# Substitutions in an antibody Fv against a bacterial plasmid stabilization system protein

The target was a bacterial plasmid stabilization system protein: MPHVIVTAGAAEGLERCRQFLATKAPEAARRAGQAIERQLRLLETAPDIGRPFPEMPELRELVIAFGDSGYVALYRHEPTADAVYVLAFRHQKEAGY

The starting antibody Fv, numbered sequentially along each chain, was: VH: EVQLVQSGAEVKKPGESLKISCKGSGYRFADFGIAWVRQMPGKGLEWMGMILLVISDTRYSPSFQGQVTISADKSITTAYLQWSSLKASDTAMYYCARLVLSHGSRLDYWGQGTLVTVSS VL: DIVMTQTPLSSPVTLGQPASISCRSSQSLVDSDGYNGLSWLQQRPGQPPRLLIYKASNRFSGVPDRFSGSGAGTDFTLKISRVEAEDVGVYYCMQGFRLPRTFGGGTKVEIK

The predicted pose of the binder on its target:
């Protein structure tokens, strides 16, 4: 099973999203953190569950539902390294990737 | 408020080096890509290549592989296009554009262009 | 490489009348989610290109509703319902489905 590695870019995105929600609704921020953790753990057993980019199919998006919207994790599965690198993280309504 | 501002027009001689820039502002620069597009005088658009800042990866069109270098400096939110030895045939307008990869990728915001003139 | 073929090369249009531009790709642009990786760009005289339409039919922010895109797979159309003087320029389709990205040859829209 691949190791899931959160890169600096993803960690920055995770903290940005946590701070935004925690300012408005601390309890919801805790629940969102739990949902995010559960979904990222799925990559340990189903590393190809995310939607691939057509131009760069080694890159995938994992959509994480939460409330009326959700989050998007950008990741790359590296089979030769037995690893999944989570590269970026954002709220679904933010522009990106 | 998203802006891509390119460096000014250049007049060069064959064999000279050149590095032109594209500075992004109004968005999280490191979350997107930057593509470079050539437009020769009176001609259409040509994809030169891109840099994906989220993974620090550079991809070139086969026609431009080995002809130019694409790079970026995230700390000053700037991408670059570089020639080691210009040719007269490099005379063109060069555009940078912000690259969004998701859902059939697109070039959503464009720089104003940098005119490069190479003549002896 | 995916070849993008645009027709017509030139589209002279009477002010206030519709214009229609066709783009055909050498292979399907439909991704696994059913989205078409096709964009339409406008380049006014002396200006950089700007994005009009992405995912075949989605208008980009700030684009007037007289511009619409349609089509799927390999055949796509850009329509301008009522051409205005500011719509003069060259229109390009671009596929964002496979690297390298490729553009159509362009269609010049002019008033006449």
């Amino acid at each position: 099973m691949p190791h899931v590695i959160v890169t600096a870019g993803a960690a920055e995105g995770l903290e940005r999203c946590r701070q935004f929600l925690a300012t408005k609704a601390p309890e919801a921020a805790r629940r969102a953190g739990q949902a995010i953790e559960r979904q990222l753990r799925l990559l340990e057993t189903a590393p190809d569950i995310g939607r691939p980019f057509p131009e760069m199919p080694e890159l995938r998006e994992l959509v994480i539902a939460f409330g009326d919207s959700g989050y998007v994790a950008l990741y790359r599965h590296e089979p030769t390294a037995d690893a999944v690198y989570v590269l970026a993280f954002r709220h679904q309504k933010e522009a990106g990737y | 408020e998203v802006q891509l501002v390119q460096s000014g027009a250049e007049v060069k001689k064959p064999g000279e080096s050149l590095k032109i820039s594209c500075k992004g502002s109004g968005y999280r620069f490191a979350d997107f890509g930057i593509a470079w597009v050539r437009q020769m005088p009176g001609k259409g658009l040509e994809w030169m290549g891109m840099i994906l800042l989220v993974i620090s990866d550079t991809r070139y069109s086969p026609s431009f592989q080995g002809q130019v270098t694409i790079s970026a400096d995230k700390s000053i939110t700037t991408a670059y296009l570089q020639w080691s030895s210009l040719k007269a045939s490099d005379t063109a307008m060069y555009y940078c554009a912000r690259l969004v990869l998701s859902h059939g990728s697109r070039l959503d915001y464009w720089g104003q262009g940098t005119l490069v003139t190479v003549s002896s | 490489d995916i070849v993008m073929t645009q027709t017509p090369l030139s589209s002279p249009v009477t002010l206030g009348q519709p214009a229609s531009i066709s783009c055909r790709s050498s292979q399907s642009l439909v991704d696994s989610d059913g989205y078409n990786g096709l964009s339409w760009l406008q380049q006014r005289p002396g200006q950089p290109p700007r994005l009009l339409i992405y995912k075949a039919s989605n208008r980009f922010s700030g684009v007037p509703d007289r511009f619409s895109g349609s089509g799927a797979g390999t055949d796509f159309t850009l329509k301008i319902s009522r051409v205005e003087a500011e719509d003069v320029g060259v229109y390009y389709c671009m596929q964002g489905f496979r690297l390298p990205r490729t553009f159509g040859g362009g269609t010049k829209v002019e008033i006449k």

Nothing was measured in the laboratory, and all structures and binding outcomes here are a model's predictions.

## Mutant 1

Heavy-chain R28K + light-chain G96F made computed binding go down relative to the starting design. Heavy-chain R28 had formed a salt bridge with target E94 and rested against target R16 despite their shared charge. The shorter lysine lost the bridge and only grazed R16, while light-chain position 96 hardly reached target E55 with either residue. Heavy-chain V54 and I55 also lost their packing against target leucines. Neither substitution could be blamed alone, and both were dropped.

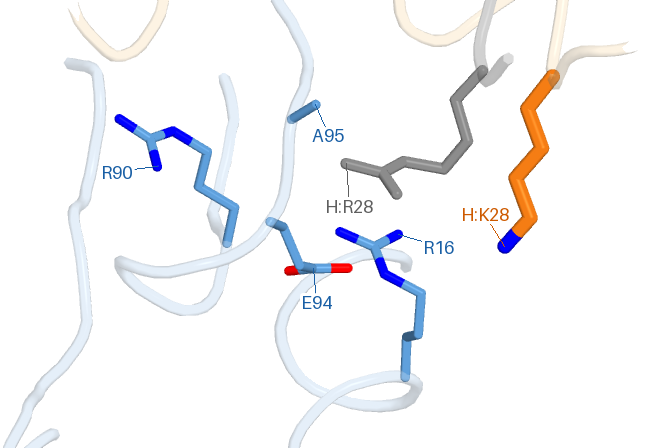
Heavy-chain R28K beside target R16 and E94, with the old side chain gray, the new one orange and target residues blue. Dashes in these pictures mark polar contacts in a single prediction; the discussion ignores those that don't recur across predictions.

## Mutant 2

Heavy-chain S102T left predicted binding about the same. Like serine, threonine lay against target F53 and hydrogen-bonded to the backbone of target Y97. It added packing with Y97 and a hydrogen bond to the backbone of target G96, but these brought no clear gain. The site apparently tolerated either small hydroxyl side chain, and serine stayed.

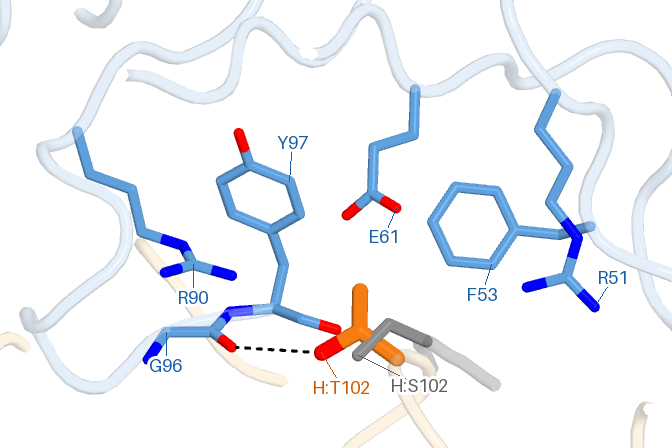
Heavy-chain S102T among target F53, G96 and Y97.

## Mutant 3

Heavy-chain L101P was predicted to impair binding. This CDR-H3 leucine had rested on target F53 and shared a backbone hydrogen bond with target Y97. Proline, which has no amide hydrogen and restricts the backbone, touched target F53 and G96 but lacked that bond. The antibody also shifted on the target, and heavy-chain R28 lost its salt bridge. An altered loop shape plausibly explained the decline, and leucine was retained.

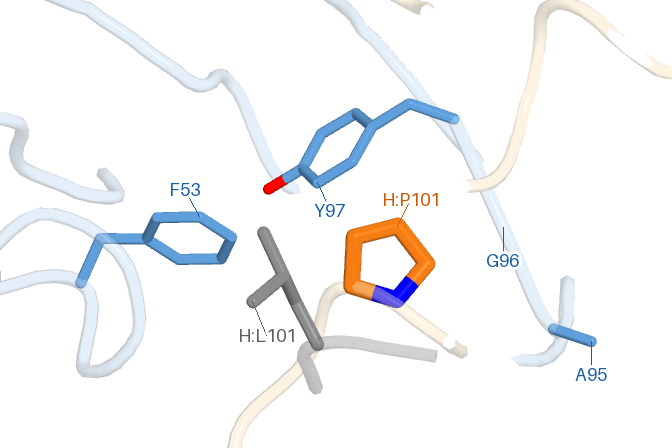
Heavy-chain L101P near target F53, G96 and Y97, with the old binder laid onto the new pose.

## Mutant 4

With heavy-chain R59I + L101W, the modelled interaction got weaker. Heavy-chain R59 had lain along target M56 and paired with target E58, while heavy-chain L101 covered target F53. The mutant could not be placed reliably, so its contacts were unknown. Isoleucine cannot form a salt bridge and tryptophan may have been too bulky, but these remained untested explanations. Neither was kept.

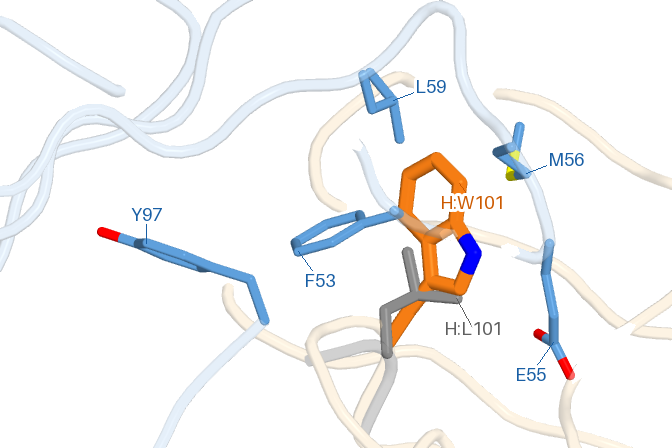
Heavy-chain L101W near target F53, M56 and Y97, with the mutant laid onto the earlier design's pose.

## Mutant 5

Heavy-chain S102M + light-chain F97R was a poorer predicted binder and was set aside. The serine had packed against target F53 and bonded to the backbone of target Y97, whereas the phenylalanine only brushed target P54 and E55. Methionine is longer than serine and has no hydroxyl, which may have mattered. Without a dependable structure, however, the contacts could not explain the result.

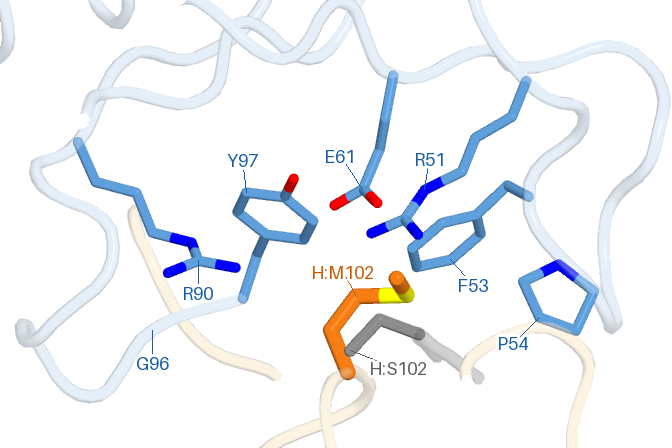
Heavy-chain S102M among target F53, R90 and Y97.

## Mutant 6

Computed binding went down sharply with heavy-chain D57Y. This CDR-H2 aspartate had scarcely met target M56, and no trustworthy arrangement emerged for the mutant, so the contacts did not account for so large a loss. A bulky ring might have crowded the interface or disturbed the loop. Aspartate stayed, and the result showed that a residue making little contact is not necessarily free to change.

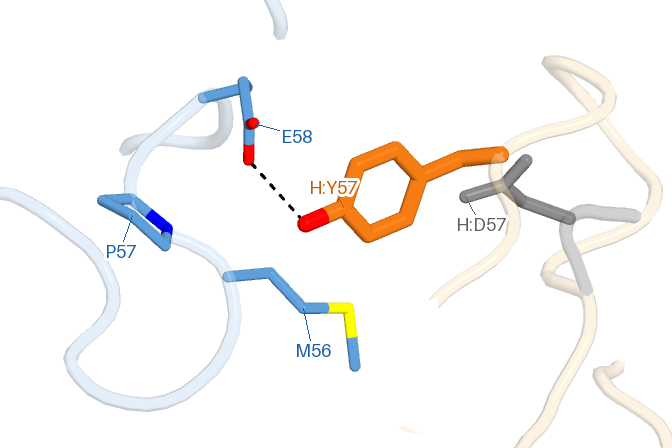
Heavy-chain D57Y beside target M56, P57 and E58.

## Mutant 7

Heavy-chain R28N + light-chain R98N was predicted to impair binding severely. Heavy-chain R28 had reached target R16 and E94, while light-chain R98 merely skimmed target E55. Short, neutral asparagines would be expected to lose both reach and charge attraction. The mutant's placement was too uncertain to confirm this or to separate the substitutions, and both arginines remained.

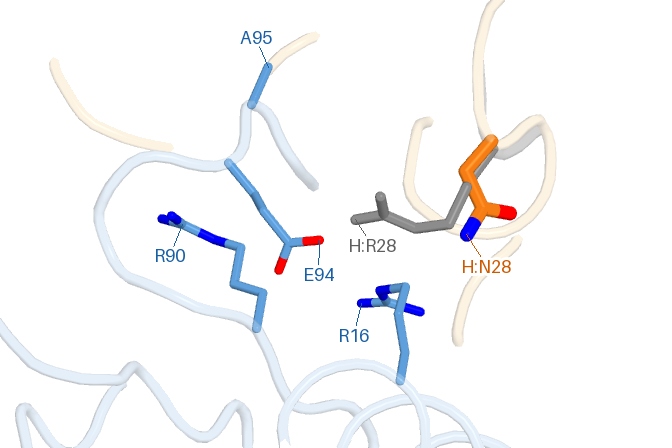
Heavy-chain R28N near target R16 and E94.

## Mutant 8

The modelled interaction was essentially unchanged by heavy-chain R28Y + light-chain R101Y. Heavy-chain Y28 still leaned on target R16 but lost the salt bridge to target E94. Light-chain Y101 replaced a salt bridge to target E55 with a hydrogen bond. A level result could mean that both substitutions were neutral or that their effects cancelled. The starting design remained the best design so far.

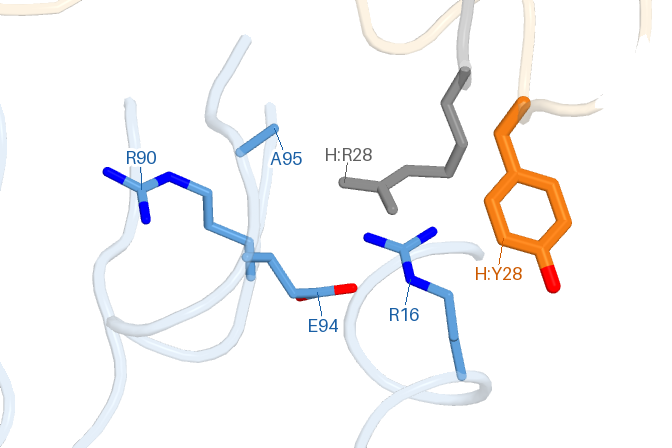
Heavy-chain R28Y alongside target R16 and E94.

## Mutant 9

Heavy-chain F32I + D57V lowered computed binding. The ring of heavy-chain F32 had covered target A95 and G96, small residues that leave the backbone accessible to a flat side chain, while heavy-chain D57 had made only glancing contact with target M56. Branched isoleucine may have fitted less well, but the complex was not modelled with confidence and the valine could equally have been responsible. Both were discarded.

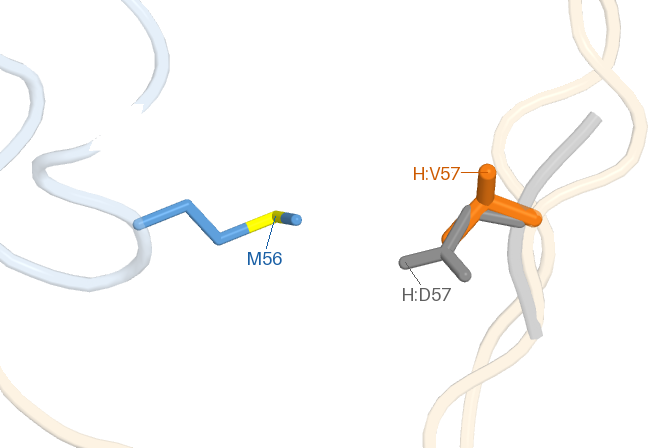
Heavy-chain D57V near target M56, with the mutant laid onto the earlier design's pose.

## Mutant 10

Heavy-chain L52E + V54F was a far poorer predicted binder. Both CDR-H2 residues had faced a hydrophobic surface, the leucine against target M56 and the valine against target L74 and L87. The mutant had no reliable binding geometry. Burying a charge beside methionine, or forcing a ring into a space suited to valine, could each have been costly, and neither change was carried forward.

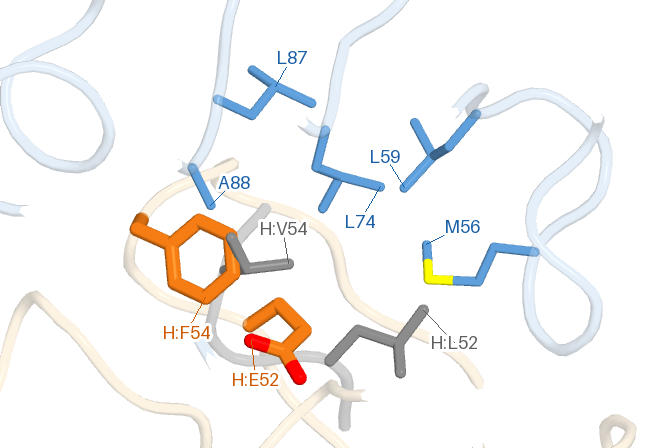
Heavy-chain L52E + V54F facing target M56, L74 and L87.

## Mutant 11

Light-chain R101Y was predicted to improve binding. The tyrosine hydrogen-bonded to target E55 in place of arginine's salt bridge, suggesting that this carboxylate could accept a neutral partner. Elsewhere, heavy-chain D31 gained a salt bridge to target R16, and heavy-chain L101 and H103 settled against target Y97 and F53, respectively, although heavy-chain V54 and S102 lost contacts. The benefit may therefore have been partly indirect.

This became the best design so far. The comparison also implied that heavy-chain R28Y had offset the same gain in mutant 8.

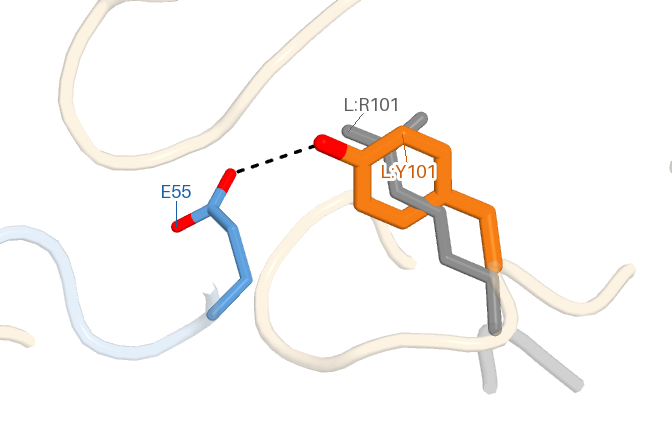
Light-chain R101Y beside target E55.

## Mutant 12

Computed binding went up with heavy-chain D31G + light-chain Y101R. The glycine gave up the salt bridge to target R16 but made a backbone hydrogen bond with target Y97, whose backbone heavy-chain R28 now bonded as well. Heavy-chain L101 let go of that tyrosine, and light-chain R101 regained its salt bridge to target E55.

Because the light chain had reverted, this mutant differed from the start only by heavy-chain D31G, which thus earned the credit. Removing the side chain probably let CDR-H1 approach the target's C-terminus. This mutant became the best design so far.

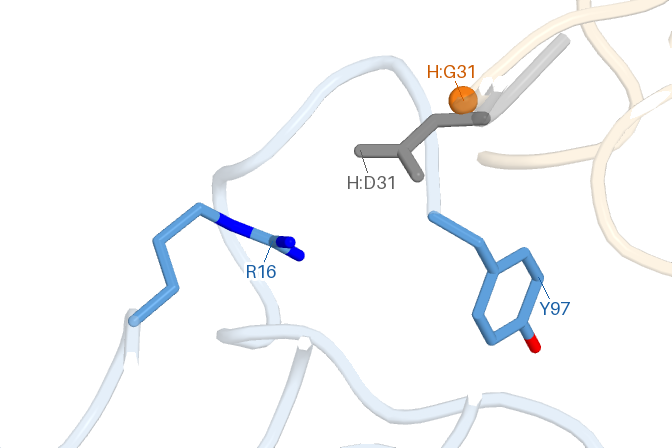
Heavy-chain D31G with target R16 and Y97.

## Mutant 13

Light-chain D33G made the modelled interaction much weaker. The CDR-L1 aspartate had both packed against target R51 and formed a salt bridge with it, whereas glycine hardly reached it. Heavy-chain R28 also lost its hydrogen bond to target Y97. The light-chain position seemed to need a side chain able to engage the target, and the glycine was rejected.

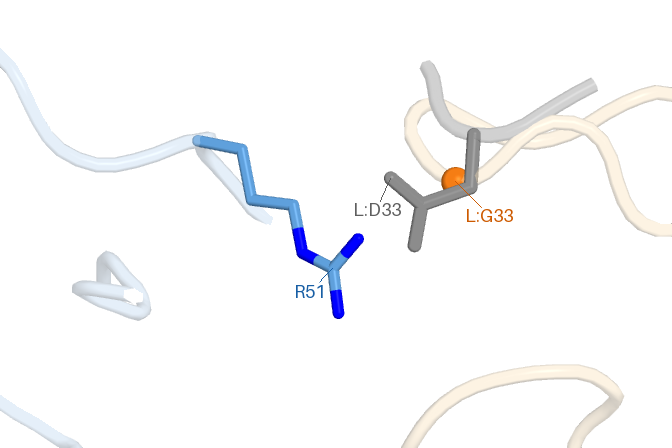
Light-chain D33G next to target R51.

## Mutant 14

For heavy-chain R59Y + light-chain L99Y, computed binding fell steeply. The tyrosines preserved the packing against target M56 and E55, respectively, but the salt bridge from heavy-chain R59 to target E58 disappeared. That was the most visible candidate for the loss, although extra bulk at light-chain position 99 could also have contributed. Neither substitution was adopted.

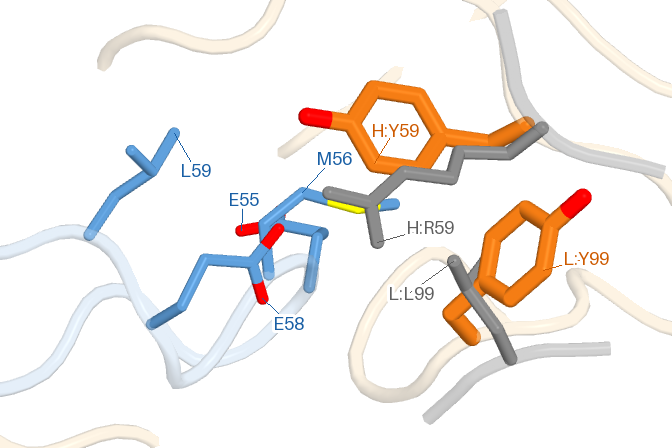
Heavy-chain R59Y + light-chain L99Y around target E55, M56 and E58.

## Mutant 15

Heavy-chain G31V + light-chain R101S was predicted to impair binding greatly. Valine lost glycine's backbone bond to target Y97, and heavy-chain R28 lost its bond too, while heavy-chain L101 resumed contact with that residue. The serine made no lasting contact with the target, so the salt bridge to target E55 went unreplaced. Added bulk at one site or lost reach at the other could have been responsible, and both substitutions were dropped.

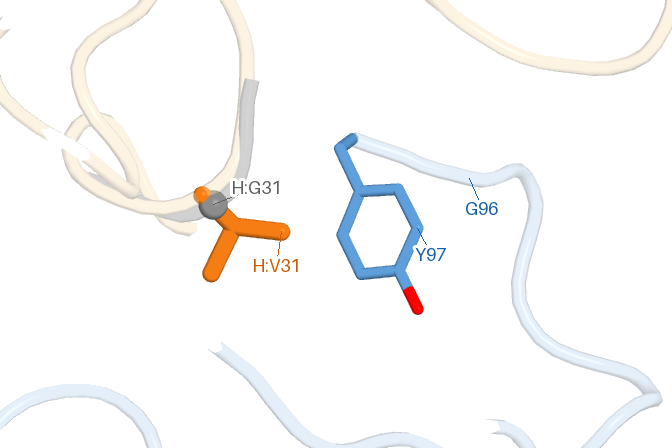
Heavy-chain G31V beside target G96 and Y97.

## Mutant 16

Light-chain D33R + G96R was a better predicted binder. Light-chain R33 gave up aspartate's salt bridge and sat close to the like charge of target R51, yet it packed against target R51 and P54 and reached target E61 for a new bridge. Nearby, light-chain D31 met target P54 and light-chain S32 bonded to the backbone of target P52. Heavy-chain H103 also gained a bond to the backbone of target E94.

Light-chain R96 only grazed target P54 and E55, so the contacts pointed toward the long side chain at position 33, though no mutant isolated it. Both substitutions entered the best design so far.

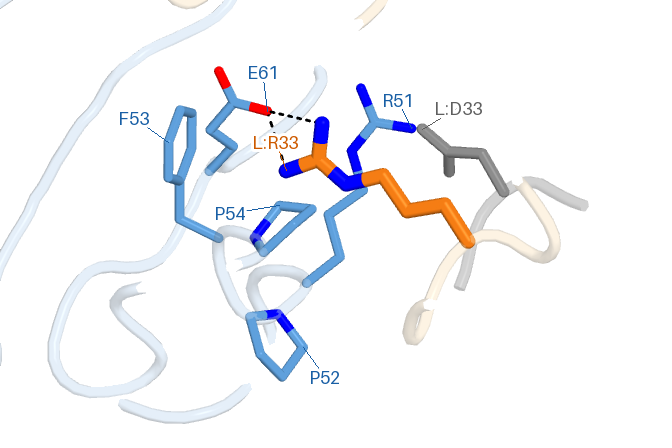
Light-chain D33R among target R51, P54 and E61.

## Mutant 17

The modelled interaction got weaker with heavy-chain R59F + light-chain R96F. Heavy-chain F59 held no steady contact, losing both the packing against target M56 and the salt bridge to target E58. Light-chain position 96 remained marginal, but light-chain S32 and L99 lost their contacts with target P52 and E55. Either substitution could have contributed, and neither was kept.

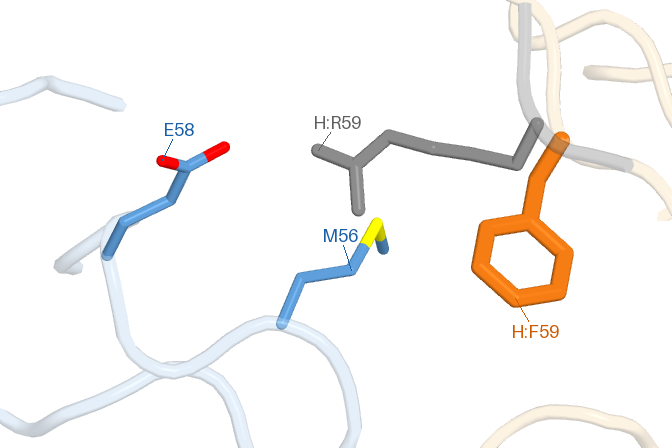
Heavy-chain R59F near target M56 and E58.

## The final design and what the target favored

The overall best was mutant 16, carrying heavy-chain D31G + light-chain D33R + G96R. It was a far better predicted binder than the start, with a confidently modelled interface.

Its sequence was: VH: EVQLVQSGAEVKKPGESLKISCKGSGYRFAGFGIAWVRQMPGKGLEWMGMILLVISDTRYSPSFQGQVTISADKSITTAYLQWSSLKASDTAMYYCARLVLSHGSRLDYWGQGTLVTVSS VL: DIVMTQTPLSSPVTLGQPASISCRSSQSLVDSRGYNGLSWLQQRPGQPPRLLIYKASNRFSGVPDRFSGSGAGTDFTLKISRVEAEDVGVYYCMQRFRLPRTFGGGTKVEIK

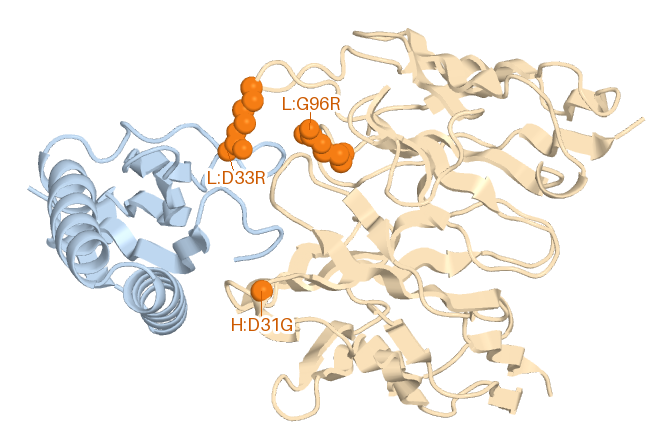
The whole final complex, with the target pale blue, the antibody pale orange and side chains that differ from the start as orange spheres.

At the target's C-terminal loop, the predictions favored close backbone hydrogen bonding. Glycine suited heavy-chain position 31, with a long arginine at 28 and a flat phenylalanine at 32. In CDR-H3, heavy-chain L101 covered target F53, while heavy-chain S102 and H103 bonded to the target backbone. Threonine was also tolerated at 102.

Along the target loop from R51 to L59, they favored side chains long enough to reach polar partners. Heavy-chain R59 paired with target E58, and either arginine or tyrosine at light-chain position 101 served target E55. Light-chain position 33 could bridge to target R51 as aspartate or, in the best design, to nearby target E61 as arginine. Moderately sized hydrophobic residues, heavy-chain M50, L52, V54 and I55, covered target M56, L87 and A88.

The predictions argued directly against proline at heavy-chain 101, tyrosine at heavy-chain 57 and glycine at light-chain 33. Less certainly, because the substitutions came in pairs, they also argued against replacing heavy-chain R28 or R59, and against putting charge or bulk into the hydrophobic face of CDR-H2.